Mutating a minibinder against a TfoX C-terminal domain-containing protein

The target was a TfoX C-terminal domain-containing protein from Sphaerotilaceae.

Target sequence: MHSDVVSAGWQGLGPRSREQLAAIGIDTPDRLRSCDAFDAYARIKARWPGASRNLVYALLGAQEGRDWRDIARERRTEVLLRLDAMGLAPR

Starting binder sequence: SDRNERILGRGIRRLKRFIRRAQSDDPRARRRARRSGRRLRRYFRRQVREYRRLYRRSGDEDYRDMAEAFRSLVREVERVIRRAGGDDDDDDDD

This is the structural model for those sequences.
């Protein structure tokens, strides 16, 4: 069982999110660590329109080794402004 | 919901305009921006209260997420007002 290896670097990302990330080519911890979280979210959102903004917090959390709820509390406005600038907020 | 997302989107764009105006080199423009920023803060605070009320009645997590989003916008307006040197309560226009 490689649970420690499998879970390393994927903090806060469940099986569904990992499947979606793999589908866009982000299937190793190194790729997750080096990717642009906002670009990854945009690509996932384009393919699965129901994707939640919580995925952005989870991606940032996994990259930084932090609980996504702490990311959401601390960076919510930054994330919202960035997503709006990317055209990912309804008009 | 689509309605909530549109409301939040409009709020975010109002915040963007406020931040831009609060960074003006013109002191009069900054003062006007701070006044409009306090009005924007009041609007965001109302949204927090309303979405918290809706969450309490329904249990719908979308409403809690909306309230938390607007609370974050309140904090950002407060931060920008403080950075622009305006701790004054400038509610004359209300």

Every structure and every effect on binding described here was predicted by computer, not measured.

The first candidate carried R13Y, in the binder's first helix. Next to the starting design, it was predicted to bind the target worse. Arg13 had formed a salt bridge with the target's Asp84 and rested against its Arg91, despite their like charges. Tyrosine made no consistent contact, so losing the charge pair probably cost affinity. The starting sequence remained the working design.

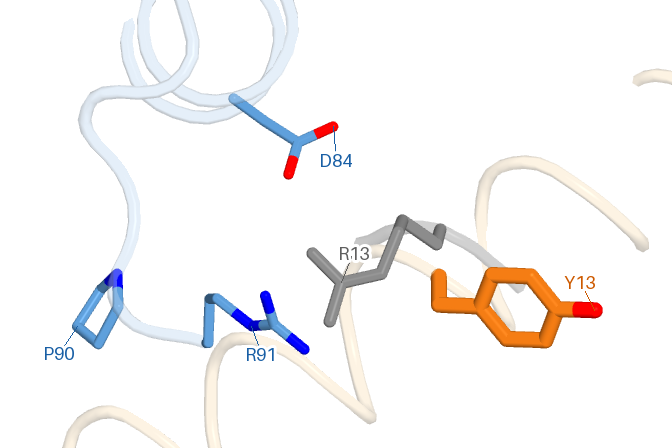
R13Y near the target's Asp84, Pro90 and Arg91, with the old side chain in gray, the new one in orange and target residues in blue. Each close-up shows one of several predicted models, with close polar atoms joined by dashes; the text follows the consensus of the predictions, so the two can differ.

After S72W, in the binder's third helix, the predicted affinity was far lower. Ser72 had nestled against the target's Arg76 and made hydrogen bonds with Thr77, involving both backbone and side-chain atoms. With tryptophan, the complex could not be modelled reliably. The large ring presumably did not fit such close quarters.

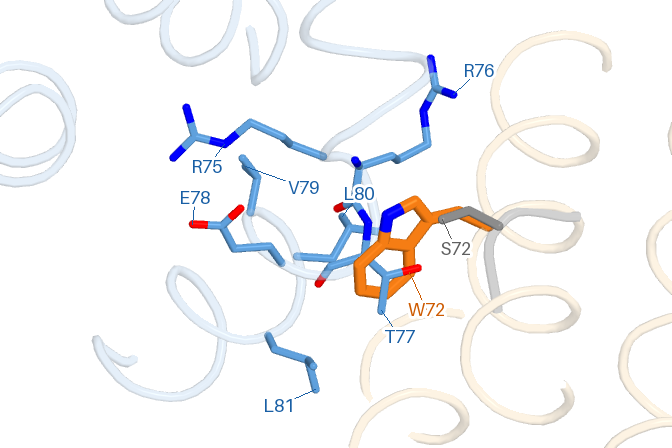
S72W, overlaid on the earlier pose, with the target's Arg76, Thr77, Leu80 and their neighbours.

With E76K in place, in the same helix, the target was predicted to be engaged less well. Both glutamate and lysine lay against the target's Thr77, although the binder's Leu15 lost touch with the target's Leu81. The contacts gave no clear explanation, but added positive charge may have been unwelcome near so many target arginines.

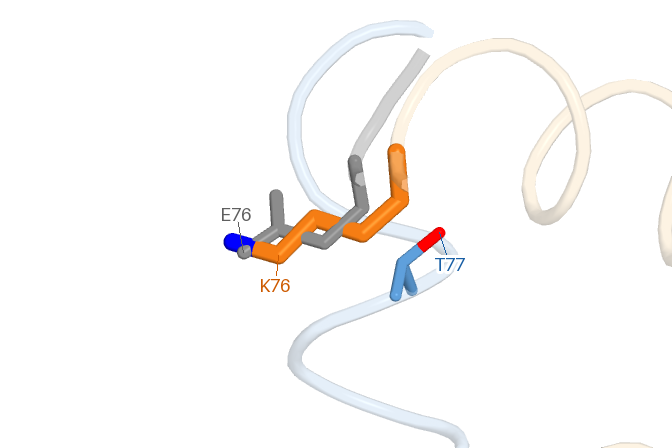
E76K beside the target's Thr77.

Had E68Y been adopted, the target would have been held about equally tightly, according to the prediction. This third-helix glutamate had formed a salt bridge with the target's Arg76, and tyrosine leaned against that arginine instead. The binder's Arg6 also reached the target's Pro90, while Leu15 again left Leu81. Packing may have made up for the lost charge pair, but the mutation was not kept.

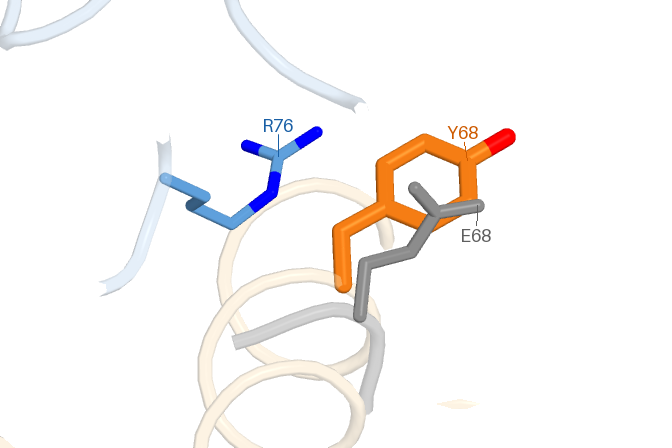
E68Y beside the target's Arg76.

Once S72V was in the sequence, computed affinity fell sharply, and no dependable binding arrangement emerged. Valine is much smaller than tryptophan, but it is branched and lacks the hydroxyl that serine offered the target's Thr77. Even modest extra bulk, or the loss of that group, seemed to be too much.

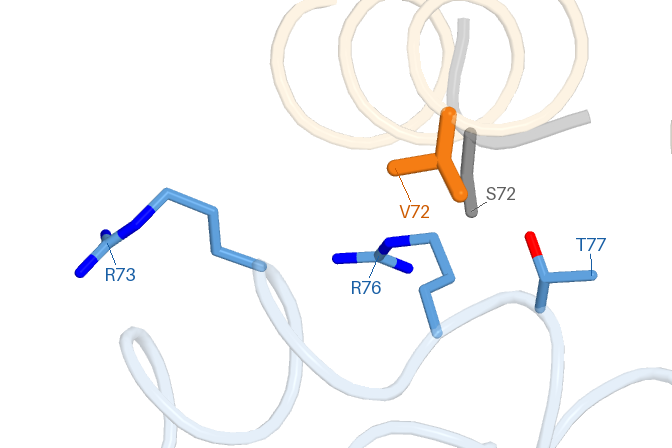
S72V with the target's Arg73, Arg76 and Thr77.

Next to the working design, the S72Q candidate was predicted to bind far worse. Glutamine can form hydrogen bonds, yet the binder's placement again became uncertain. Polarity alone evidently did not replace serine, perhaps because the longer side chain could not fit against the target's Arg76 and Thr77.

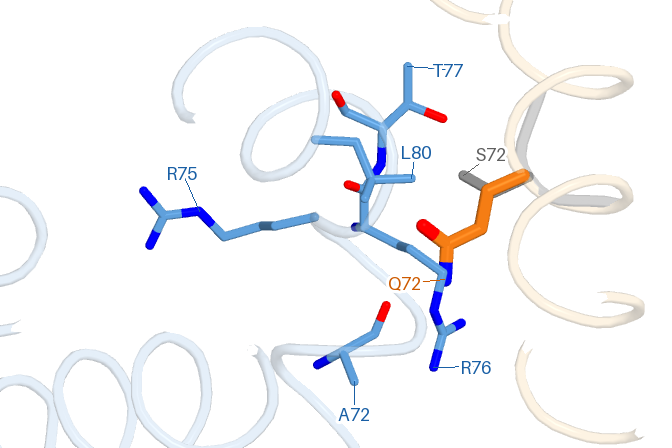
S72Q, overlaid on the earlier pose, with the target's Arg76, Thr77, Leu80 and their neighbours.

After A69D, also in the third helix, the modelled affinity was much higher. Alanine had only grazed the target's Arg76 and Leu80. Aspartate formed salt bridges with both Arg53 and Arg76 and sat against Leu80. The binder's Asp65 also gained a hydrogen bond to the target's Asn54, although the Leu15 contact with Leu81 disappeared. One short acidic side chain serving two arginines was the likely source of the gain, and this candidate became the working design.

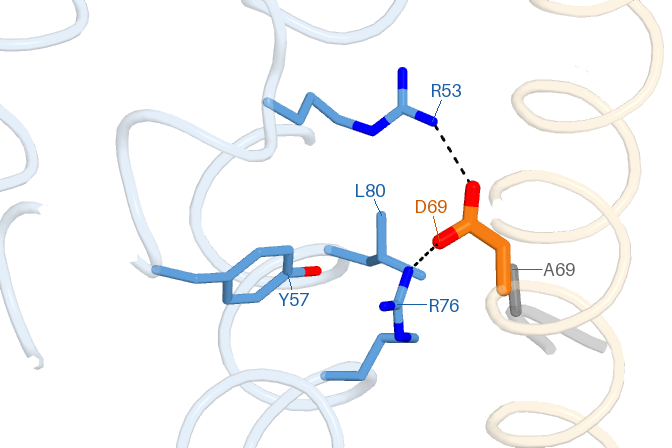
A69D among the target's Arg53, Tyr57, Arg76 and Leu80.

With S72E added to that design, predicted engagement was far poorer, and no trustworthy complex was found. An acid might seem suited to the target's nearby Arg76, but glutamate, like every earlier replacement, is larger than serine. The close hydrogen bonding to Thr77 apparently mattered more than charge.

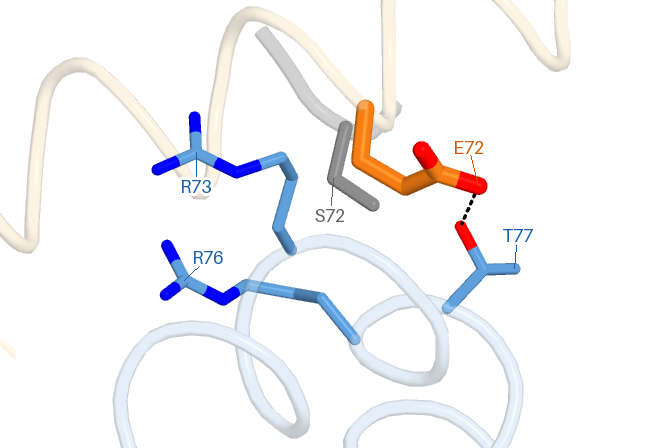
S72E with the target's Arg73, Arg76 and Thr77.

Had I12W been adopted, in the first helix, the target would have been held more weakly in the model. Isoleucine had rested on the target's Leu80 and Asp84, whereas tryptophan spread across Thr77, Leu80 and Leu81. The binder's Leu8, Arg13 and Ser72 gained contacts, but its Glu5 came off the target's Pro90 and its Lys16 off Leu81. The ring may have shifted the helix, so that covering more surface did not mean fitting better.

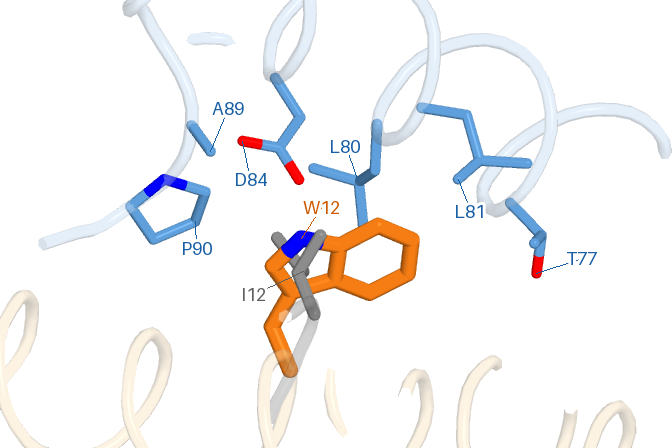
I12W with the target's Thr77, Leu80, Leu81, Asp84 and Pro90.

Once L73D was in the third helix, predicted affinity was far lower. Leucine had made only slight contact with the target's Thr77 and Leu80, yet with aspartate the binder had no reliable position. Burying a charge there may have been costly, or leucine may have supported the binder's own fold.

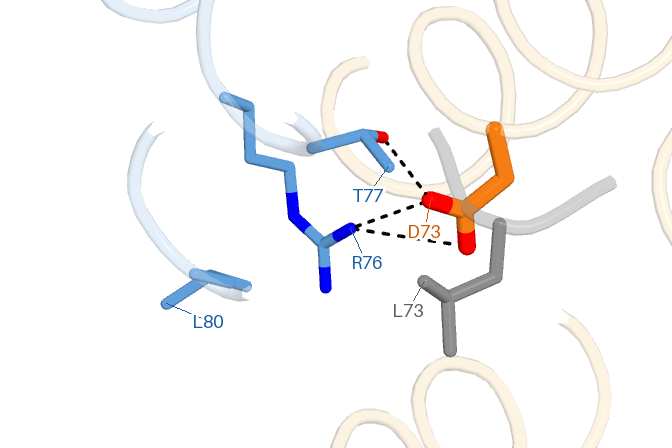
L73D with the target's Arg76, Thr77 and Leu80.

Next to the working design, the D69I candidate was computed to bind much worse. Isoleucine lay against the target's Arg76 but gave up both salt bridges and the Leu80 contact. The binder's Ser72 lost hydrogen bonds to Thr77, and its Asp65 lost the one to Asn54. New packing by the binder's Leu15 and Leu73 did not compensate. Together with the alanine result, this suggested that position 69 needed charge rather than bulk.

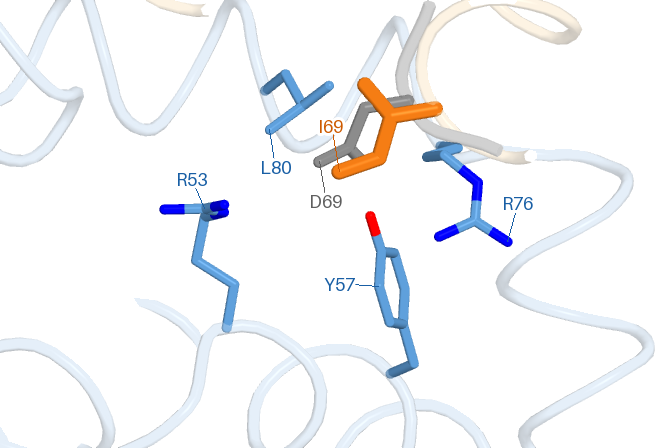
D69I among the target's Arg53, Tyr57, Arg76 and Leu80.

After L8W, in the first helix, the expected affinity dropped steeply. Leucine had just brushed the target's Arg53 and Leu80, while tryptophan pressed on Leu80 and Pro90. However, the binder's Glu5 lost both its salt bridge with Arg53 and its contact with Pro90, and Ile12 came away from Leu80. The ring seemed to make room for itself at its neighbours' expense.

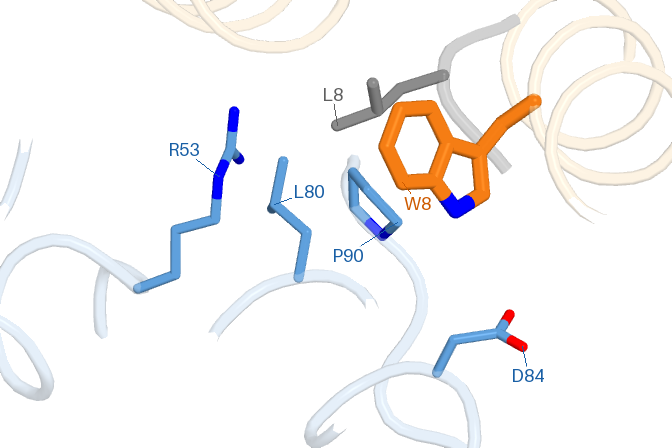
L8W with the target's Arg53, Leu80, Asp84 and Pro90.

With D65A in place, in the third helix, the target was predicted to be engaged less well. Aspartate had hydrogen-bonded to the target's Asn54, whereas alanine hardly reached Arg76. Losing that bond, or losing negative charge near the target's arginines, could account for the decline.

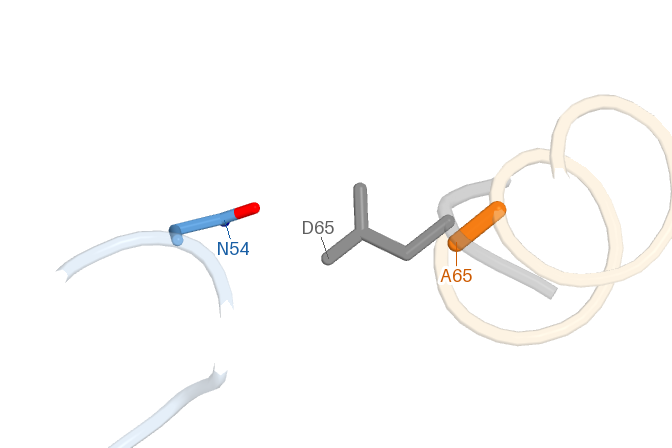
D65A beside the target's Asn54.

Had M66E been adopted, one residue along, the predicted hold on the target would have been about the same. Methionine had only skimmed the target's Arg53, and glutamate formed a salt bridge with it. The binder's Arg13 also moved away from the like-charged Arg91. Perhaps a further acid added little because Asp69 already paired with Arg53. Methionine stayed.

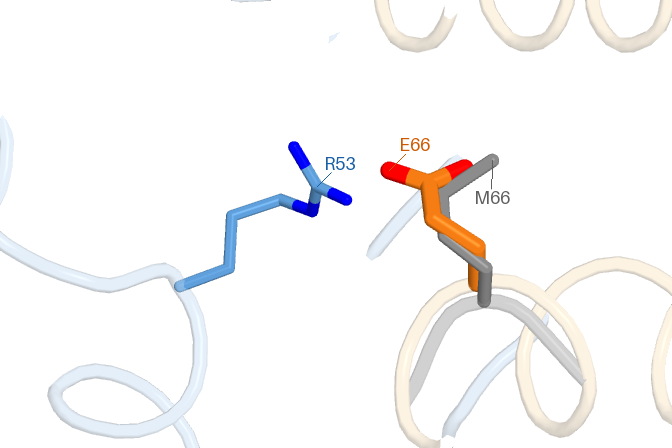
M66E beside the target's Arg53.

Once G9Q was in the first helix, computed affinity was higher. Glycine had scarcely met the target's Pro90, but glutamine settled against it, as did the binder's Leu8 and Ile12. Leu15 regained the target's Leu81, and Arg13 drew away from Arg91. The Glu5 salt bridge with Arg53 and the Asp65 hydrogen bond to Asn54 were lost. Better packing probably outweighed these losses, and replacing glycine may also have steadied the helix. The mutation joined A69D in the working design.

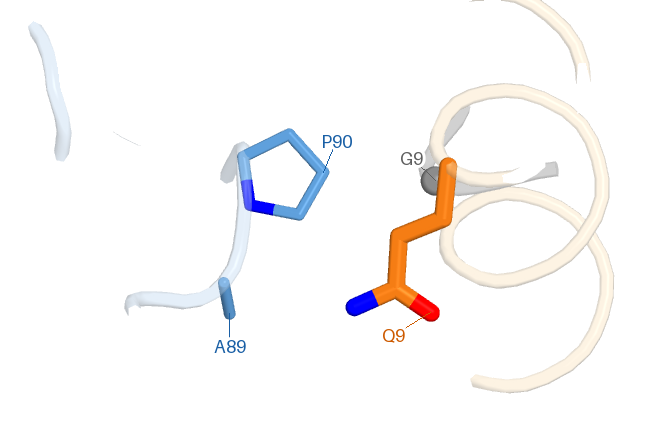
G9Q with the target's Ala89 and Pro90.

Next to this working design, the D65E candidate was predicted to bind about equally well. Aspartate now made only marginal contact with the target's Arg76, and the longer glutamate reached it to form a salt bridge. That arginine already had the binder's Glu68 and Asp69 as partners, which may explain the lack of benefit. Aspartate was retained.

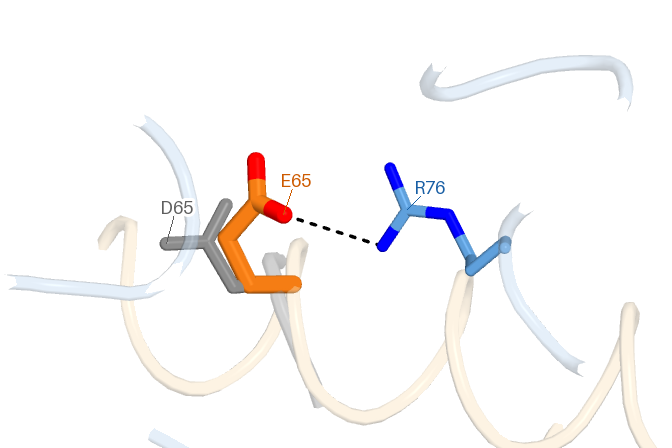
D65E beside the target's Arg76.

After K16R, in the first helix, the modelled affinity was essentially unchanged. Arginine preserved lysine's salt bridge with the target's Asp84 but not its contact with Leu81. The positive charge appeared to matter more than which residue supplied it, and lysine stayed.

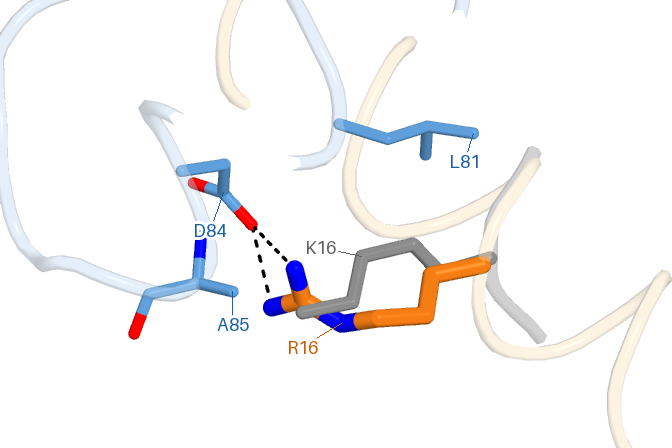
K16R with the target's Leu81, Asp84 and Ala85.

The best design overall carried A69D and G9Q. It had a confidently modelled interface and was predicted to bind far better than the starting design.

Final binder sequence: SDRNERILQRGIRRLKRFIRRAQSDDPRARRRARRSGRRLRRYFRRQVREYRRLYRRSGDEDYRDMAEDFRSLVREVERVIRRAGGDDDDDDDD

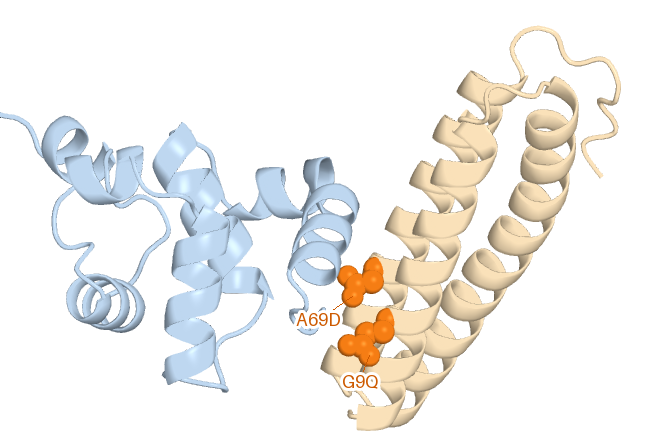
The final complex, with the target in pale blue, the binder in pale orange and the side chains changed by G9Q and A69D as orange spheres.

For the binder's third helix, the predictions favored an aspartate at position 69, pairing with the target's Arg53 and Arg76, and a small serine at 72, hydrogen-bonding to Thr77. They also preferred leucine over aspartate at 73, glutamate over lysine at 76, and an acid at 65. Position 68 tolerated either glutamate or tyrosine.

In the first helix, they favored glutamine over glycine at 9 and medium-sized hydrophobic residues at 8 and 12, together covering the target's Pro90 and Leu80. Positive side chains at 13 and 16 suited the target's Asp84. The changes to avoid were anything larger than serine at 72, tryptophan at 8 or 12, and removal of the charge at 13, 65 or 69. Extra salt bridges to arginines that already had partners brought no predicted gain.